# Substitutions in a minibinder against a bacterial DUF951 domain-containing protein

Target, the DUF951 domain-containing protein: MAHLDLAIHDIVQLRKPHPCGGYHWRVTRLGADIGLRCMTCDHKVMLPRATVEQRTKAHFDAEGQPKPASSKEPSSS

Starting binder, 77 residues: MKKLSKKELARLIVREADKEDWLSMKEVFDVADRIWAKYRKYASGKNISEFGFDANHEAYAELMKRLKRRLAKKKNR

Co-folded model of the target and the binder:
């Protein structure tokens, strides 16, 4: 299982788009629940950290550069 | 009162939101959030944040369709 190195102001692209049509969410809060703000409509939500890690298609830093997932998995599939 | 499934809560949010006067994406999402906050204690999911995200996602999709219809009615043909 990949872990994301989430930091405040990072951007995550979720697999399921927000109904406003946006896919990208800015990280606004860290903790057991991750705060996300939709970058298209500014709607704020909270999701458990594990849920964010499972549902994120792509993770970017605050400037929009891709961030690699933390490599904690052994080479199993 | 019994716990509600994601679909039941989504329908409740849509029904209650439709009673209010909104004509923008921001307004209707804010309304839906308020209704979710009122009824979140009836959520049947194991994680309230995840449940709410999913139920609201379903509600927002329907409310976006209704917003489009409201905006079309406002336009004088």
């Amino acid at each position: 299982m990949a872990h994301l190195d989430l930091a405040i102001h990072d951007i995550v692209q979720l697999r399921k788009p927000h109904p406003c049509g946006g896919y990208h969410w800015r990280v606004t809060r860290l903790g057991a629940d991750i705060g996300l703000r939709c970058m298209t409509c500014d709607h704020k939500v909270m999701l458990p950290r594990a849920t964010v890690e499972q549902r994120t298609k792509a993770h970017f830093d605050a400037e929009g550069q891709p961030k690699p997932a933390s490599s904690k998995e052994p080479s199993s599939s | 009162m019994k716990k509600l499934s994601k679909k039941e809560l989504a329908r409740l949010i849509v029904r209650e939101a439709d009673k209010e006067d909104w004509l923008s994406m921001k307004e209707v999402f804010d309304v839906a959030d308020r209704i979710w906050a009122k009824y979140r204690k009836y959520a049947s999911g194991k994680n309230i944040s995840e449940f709410g995200f999913d139920a609201n996602h379903e509600a927002y999709a329907e409310l976006m369709k209704r917003l489009k219809r409201r905006l079309a009615k406002k336009k004088n043909r």

The binder met the target mainly through its second and third helices. Binder M25, F29, D33, H57, Y60 and M64 gathered around the target's P17–C20 loop and nearby C41 and H43. Binder F53 lay on hydrophobic strand residues of the target (L14, W25, V45 and L47), while binder E50 and D54 formed salt bridges with R55 on a target helix.

All structures and all gains, losses and neutral effects described here were computational estimates rather than measurements. Each variant was made from, and compared with, the best design so far, called the template.

## Y60T

Our model suggested that Y60T enhanced recognition of the target. On helix 3, tyrosine had touched target P19 and hydrogen-bonded to H43. Threonine kept only the P19 contact, and binder F29 now reached that proline too. The smaller side chain may have let the target loop settle closer. This variant became the template.

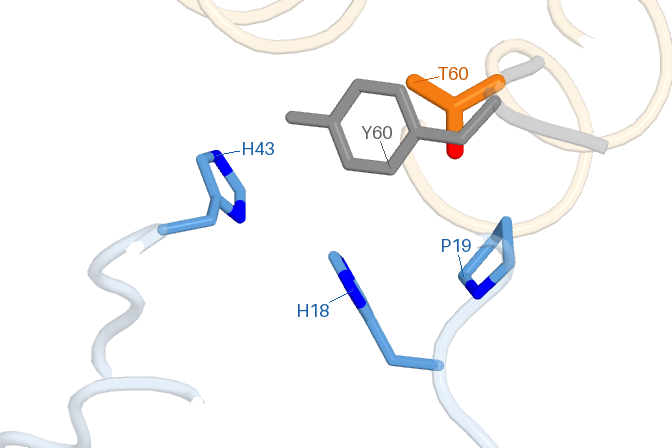
Y60T near target H18, P19 and H43, with the old side chain gray, the new one orange and target residues blue. These views use one predicted model apiece and draw its polar contacts as dashes; the text counts only contacts that most of the models share.

## D33K+F53W+D54P

Owing to D33K+F53W+D54P, the predicted complex weakened greatly, and no reliable pose emerged. Binder D33 had hydrogen-bonded to target H43, F53 had covered the target's hydrophobic strands, and D54 had paired with target R55. Proline removed that charge and could have distorted helix 3, although the effects could not be separated.

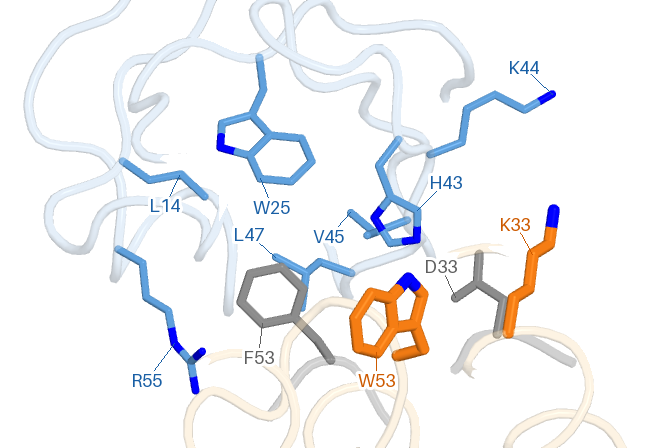
F53W and D33K overlaid on the template's pose, near target W25, H43, V45 and L47.

## M25Q+F29Y+M64F

The modelled interface after M25Q+F29Y+M64F was plausibly less stable. Binder Q25 lost methionine's contact with target C20. Binder Y29 gained a hydrogen bond to target H18 but let go of P19 and C20, which binder F64 now touched. The new contacts apparently did not make up for the nonpolar packing lost from helix 2.

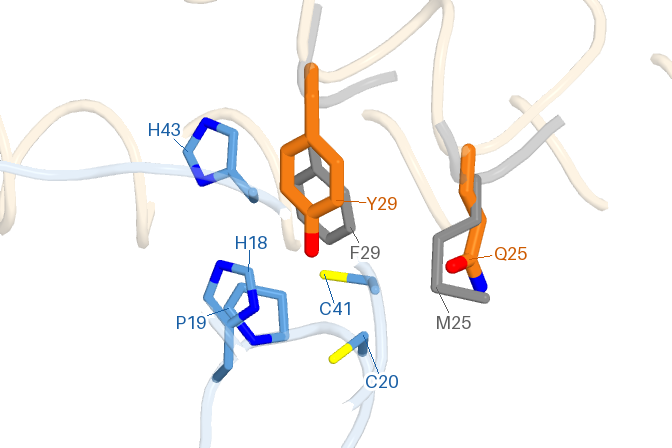
F29Y and M25Q beside target H18, P19, C20, C41 and H43.

## F29A+S49T+F53E+M64A

F29A+S49T+F53E+M64A was predicted to strongly disfavor complex formation, and the binder could not be placed with confidence. Binder F29 had covered the target's loop region, and F53 its strands. Removing both rings and offering a charge to a hydrophobic surface was a likely cause, though the other substitutions may have contributed.

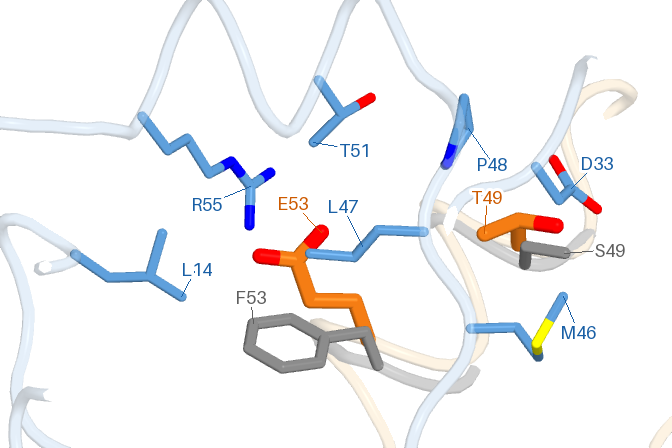
F53E and S49T overlaid on the template's pose, near target D33, M46, L47 and P48.

## D33A+S49V+E50D+A61F

Our model suggested that D33A+S49V+E50D+A61F severely hindered recognition, leaving no dependable pose. Alanine and valine could not supply the side-chain hydrogen bonds from binder D33 to target H43 and from binder S49 to target D33. The shorter D50 may also have struggled to reach target T51 and R55, and F61 may have crowded target P19.

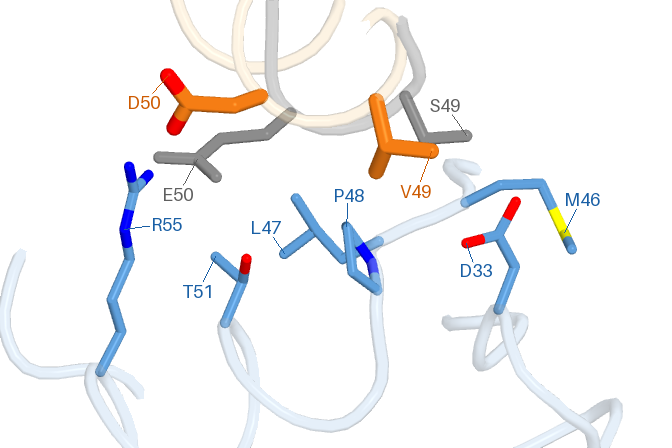
S49V and E50D overlaid on the template's pose, near target D33, M46, T51 and R55.

## D33E+N47R+E50K+D54S

With D33E+N47R+E50K+D54S, the computed complex weakened sharply and had no well-defined arrangement. Both binder acids that had paired with target R55 were gone. Positive charges arrived at position 50 and at loop position 47, which had rested on target P48, so repulsion near the arginine was a reasonable explanation.

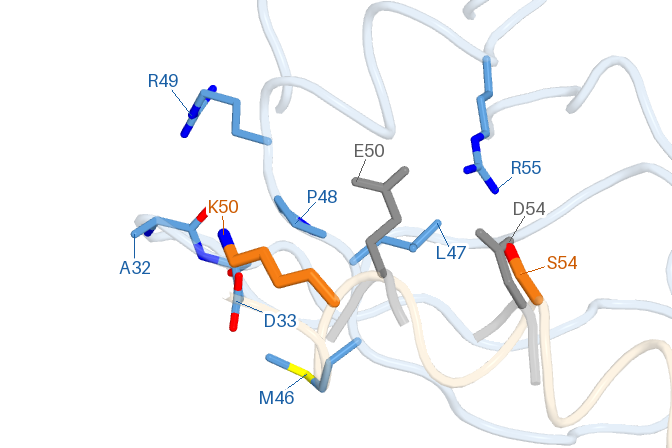
E50K and D54S overlaid on the template's pose, near target P48, R49 and R55.

## F29L+F53I+H57E+A61Y

After F29L+F53I+H57E+A61Y, the predicted interface was far less stable, and its geometry was uncertain. Leucine and isoleucine kept binder positions 29 and 53 hydrophobic but lacked broad, flat rings. Glutamate could not donate the hydrogen bond that binder H57 had made to the target's P17 backbone. Any of these changes, or the bulk of binder Y61, could have mattered.

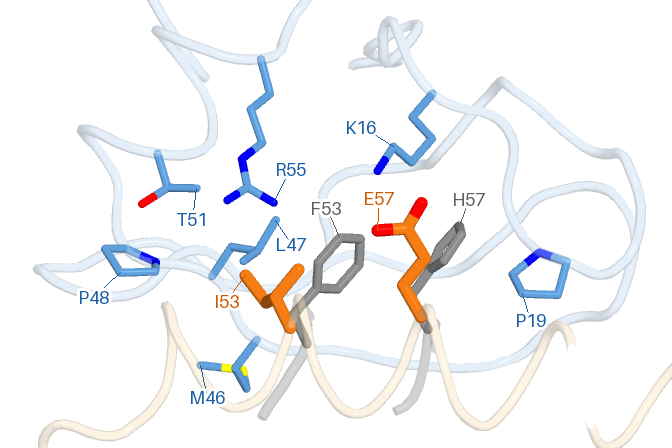
F53I and H57E overlaid on the template's pose, near target K16, P19 and L47.

## F53P

F53P alone was expected to greatly disfavor complex formation, and no trustworthy pose was found. Proline removed the ring that had lain against target W25, V45 and L47. It also lacks the backbone NH used in helical hydrogen bonding, so lost packing and a disturbed helix 3 were both possible causes.

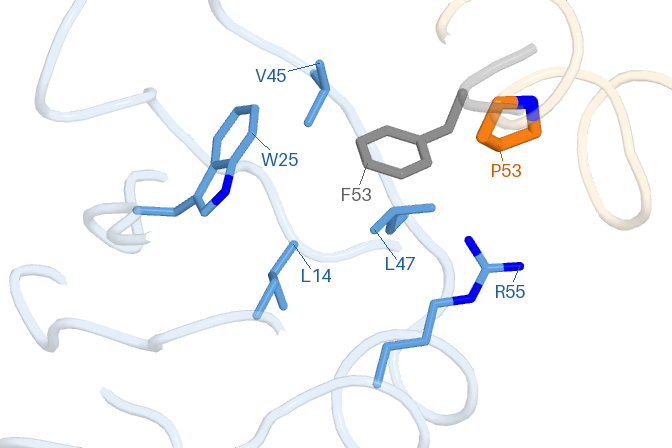
F53P overlaid on the template's pose, near target L14, W25, V45 and L47.

## F29W+T60G+A61V+M64V

Our model suggested that F29W+T60G+A61V+M64V improved recognition. Binder W29 lay against target H18, P19, C41 and H43, giving up C20, while binder M25 gained target C41. G60 only grazed target P19, but both new valines packed against it. Binder D33 stopped packing against target H43 but kept its hydrogen bond.

Redistributing nonpolar bulk around the loop may have improved the fit, although no single substitution could be credited. All four entered the template.

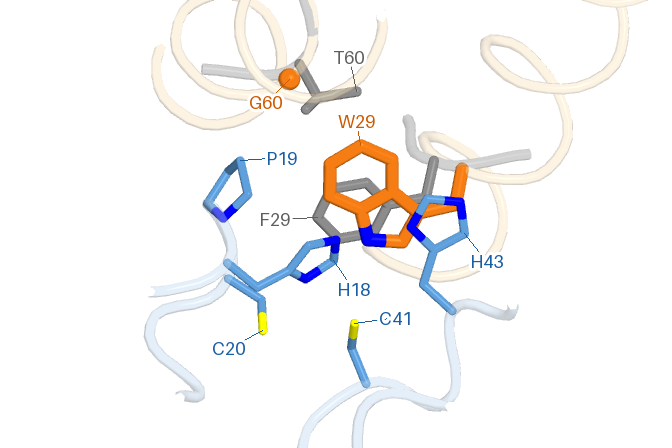
F29W and T60G beside target H18, P19, C20, C41 and H43.

## G45A

With G45A, the modelled complex stayed about as stable as before. Neither glycine nor alanine at this binder loop position made a lasting contact with the target, so the added methyl group presumably had little to act on. It was not carried forward.

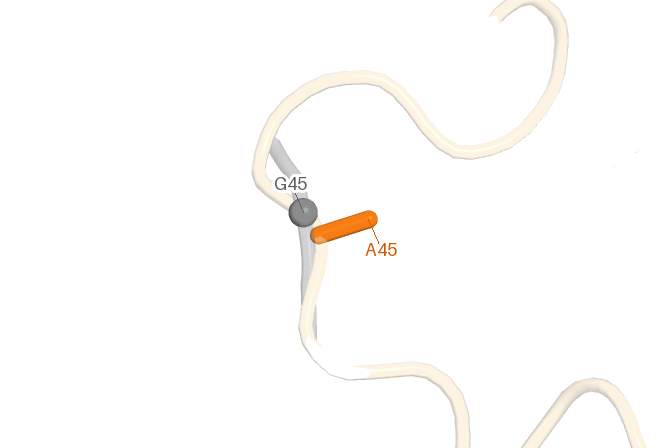
G45A, with no target residue close enough to be drawn.

## F53Y+E58I+K74L

The predicted interface after F53Y+E58I+K74L was plausibly more stable. Binder Y53 covered target W25, V45 and L47 just as phenylalanine had. Positions 58 and 74, also on helix 3, had no persistent target contact before or after. The contacts therefore did not explain the gain. This variant became the template.

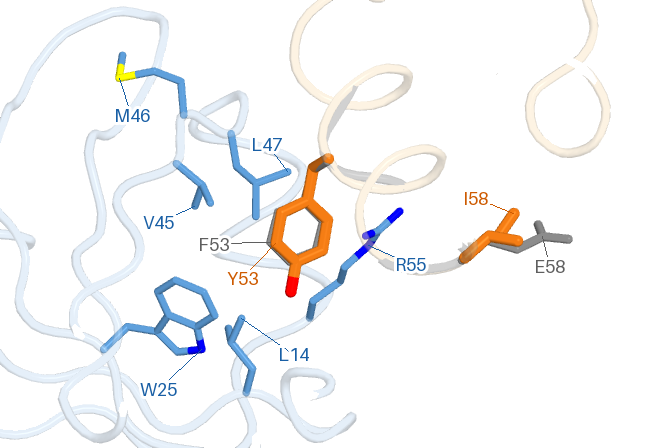
F53Y and E58I, shown with target L14, W25, V45 and L47.

## M25Q+W29M+K65R

M25Q+W29M+K65R was predicted to strongly disfavor complex formation. Binder M29 kept target H43 but lost H18, P19 and C41, and binder Q25 touched only target C20. R65 stayed clear of the target. Binder E50 gained packing against target R55 but lost its hydrogen bond to T51, and binder N47 and V61 left target P48 and P19, respectively. Losing the broad indole may have loosened the whole interface.

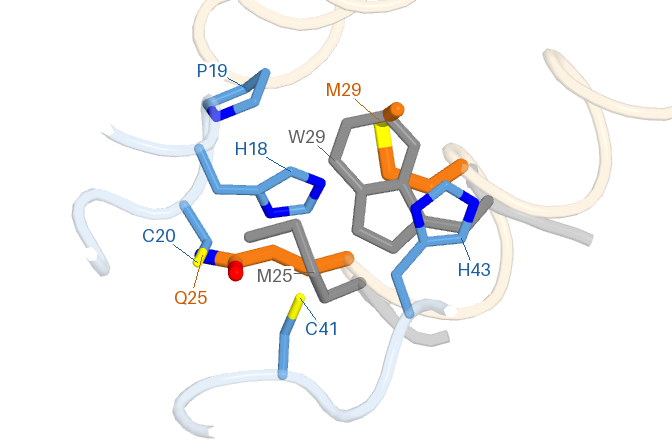
W29M and M25Q beside target H18, P19, C20, C41 and H43.

## E50D+Y53E+V61Q

Our model suggested that E50D+Y53E+V61Q greatly hindered recognition, with no convincing pose remaining. The acid facing target R55 was shortened, the ring on the target strands became a carboxylate, and the valine on target P19 became polar. Burying such groups without partners is costly, which could have contributed.

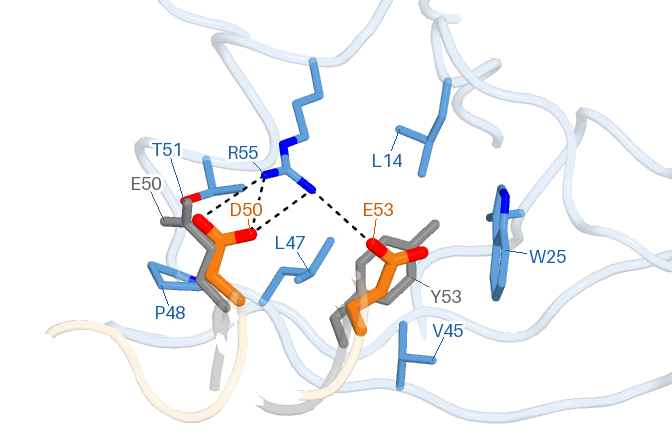
Y53E and E50D, shown with target W25, V45, L47, T51 and R55.

## E50A+Y53F+V61A

Owing to E50A+Y53F+V61A, the computed complex weakened greatly. Binder A50 lost the salt bridge to target R55 and the hydrogen bond to T51. F53 kept the strand contacts, A61 scarcely reached target P19, and binder H57 gained target H18. Since earlier templates had carried F53 and A61, E50A was the leading suspect, though it was not isolated.

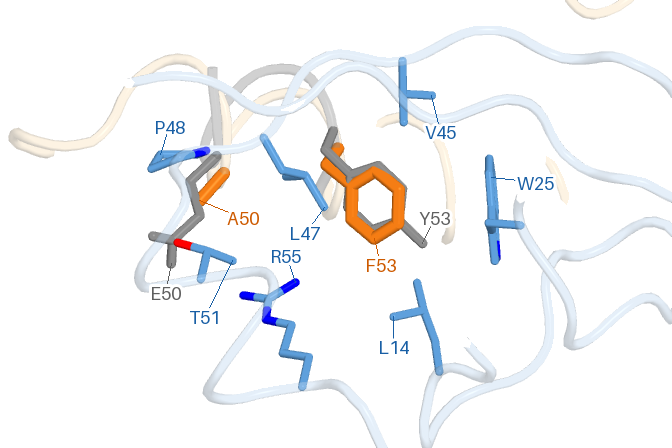
Y53F and E50A near target W25, V45, L47, T51 and R55.

## D33W+E50L+V64F

The modelled interface after D33W+E50L+V64F was much less stable, and the binder's placement was unresolved. Leucine could not reproduce glutamate's polar bonds to target T51 and R55. Large rings at binder positions 33 and 64 may also have crowded target H43 and P19.

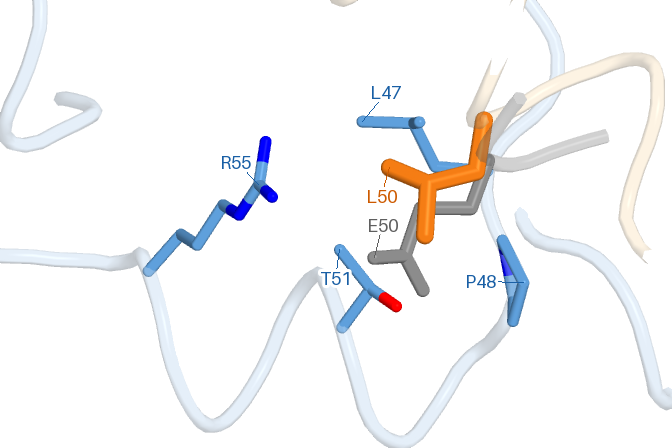
E50L, shown with target L47, P48, T51 and R55.

## L9F+W29H+H57N

L9F+W29H+H57N was expected to heavily disfavor complex formation. The smaller ring of binder H29 missed target P19, and binder N57 lost the hydrogen bond to the target's P17 backbone. Binder M25 and V61 also lost target C41 and P19, respectively. Position 9 on helix 1 remained outside the interface, so a looser hold on the target loops seemed the likelier cause.

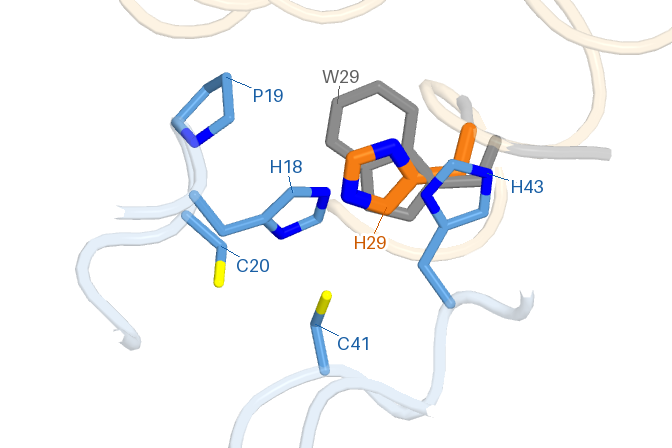
W29H beside target H18, P19, C20, C41 and H43.

## N47L+E50Q+Y53D

Our model suggested that N47L+E50Q+Y53D severely impaired recognition. The binder shifted, its positions 47 and 53 disengaged, and its Q50 merely brushed target V45 and M46. Binder S49, D54 and H57 lost their polar bonds, while binder F51 landed on target H18, P19 and V45. The replaced side chains had probably helped to set the binder's orientation.

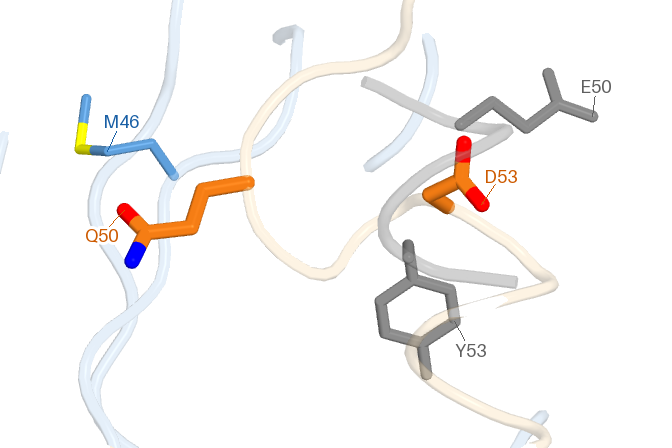
E50Q and Y53D near target M46, with the old binder overlaid on the new pose.

## E50K+D54N+V61H

Owing to E50K+D54N+V61H, the predicted complex became far weaker. Binder K50 still touched target P48 but brought a positive charge close to R55, and binder N54 offered that arginine a hydrogen bond in place of a salt bridge. H61 stayed on target P19, while binder N47 and Y53 lost target P48 and W25, respectively. Lost charge complementarity was the simplest interpretation.

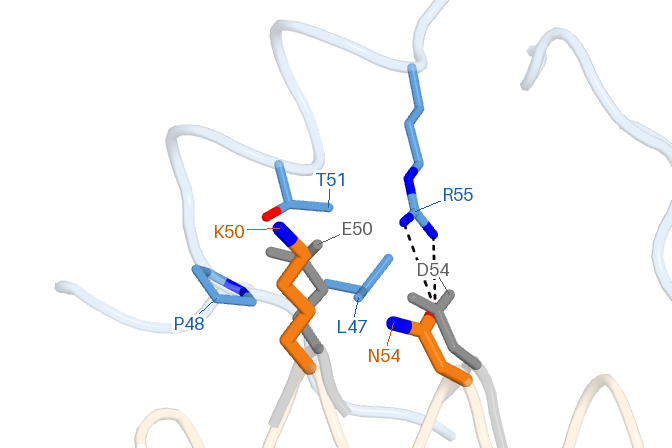
E50K and D54N near target L47, P48, T51 and R55.

## M25Q

The modelled interface after M25Q was plausibly as stable as before, and the template was retained. Glutamine kept target C20 but lost C41. Binder D33 regained packing against target H43, while binder V61 left target P19. This tolerance pointed to W29M as the likelier source of the earlier loss with M25Q+W29M+K65R.

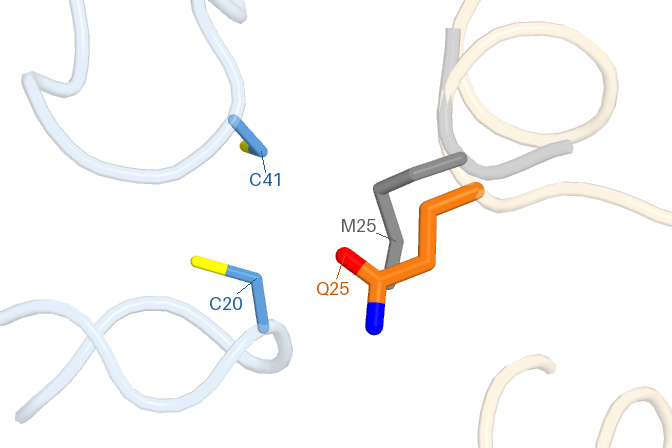
M25Q beside target C20 and C41.

## The best design and what this target wants

The best design carried F29W+F53Y+E58I+Y60G+A61V+M64V+K74L. It was predicted to be far better than the starting binder, and its interface was modelled with confidence.

Final sequence: MKKLSKKELARLIVREADKEDWLSMKEVWDVADRIWAKYRKYASGKNISEFGYDANHIAGVELVKRLKRRLAKLKNR

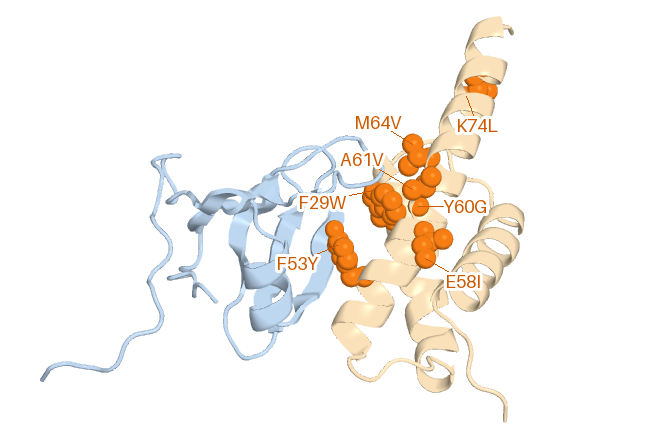
The whole final complex, with the target pale blue, the binder pale orange and side chains that differ from the start as orange spheres.

The predictions favored two aromatic anchors on the binder: tryptophan at 29 against target H18, P19, C41 and H43, and tyrosine or phenylalanine at 53 against target W25, V45 and L47. They also favored binder E50 and D54 as acidic partners for target R55, with E50 hydrogen-bonding to target T51. Around target P19, the preferred binder combined a small residue at 60, valines at 61 and 64, and H57 bonded to the target's P17 backbone. Binder D33 and S49 supplied further hydrogen bonds, while position 25 tolerated glutamine and position 45 alanine.

The predictions disfavored variants with a smaller side chain at 29, an acid at 53, proline at 53 or 54, phenylalanine at 64, or any tested replacement for E50, including lysine beside the target's arginine. Most of these substitutions were made in groups, so the evidence was firmer for the overall pattern than for any one residue: aromatic cover on the target's loops and strands, compact side chains around its P19, and negative charge facing its R55.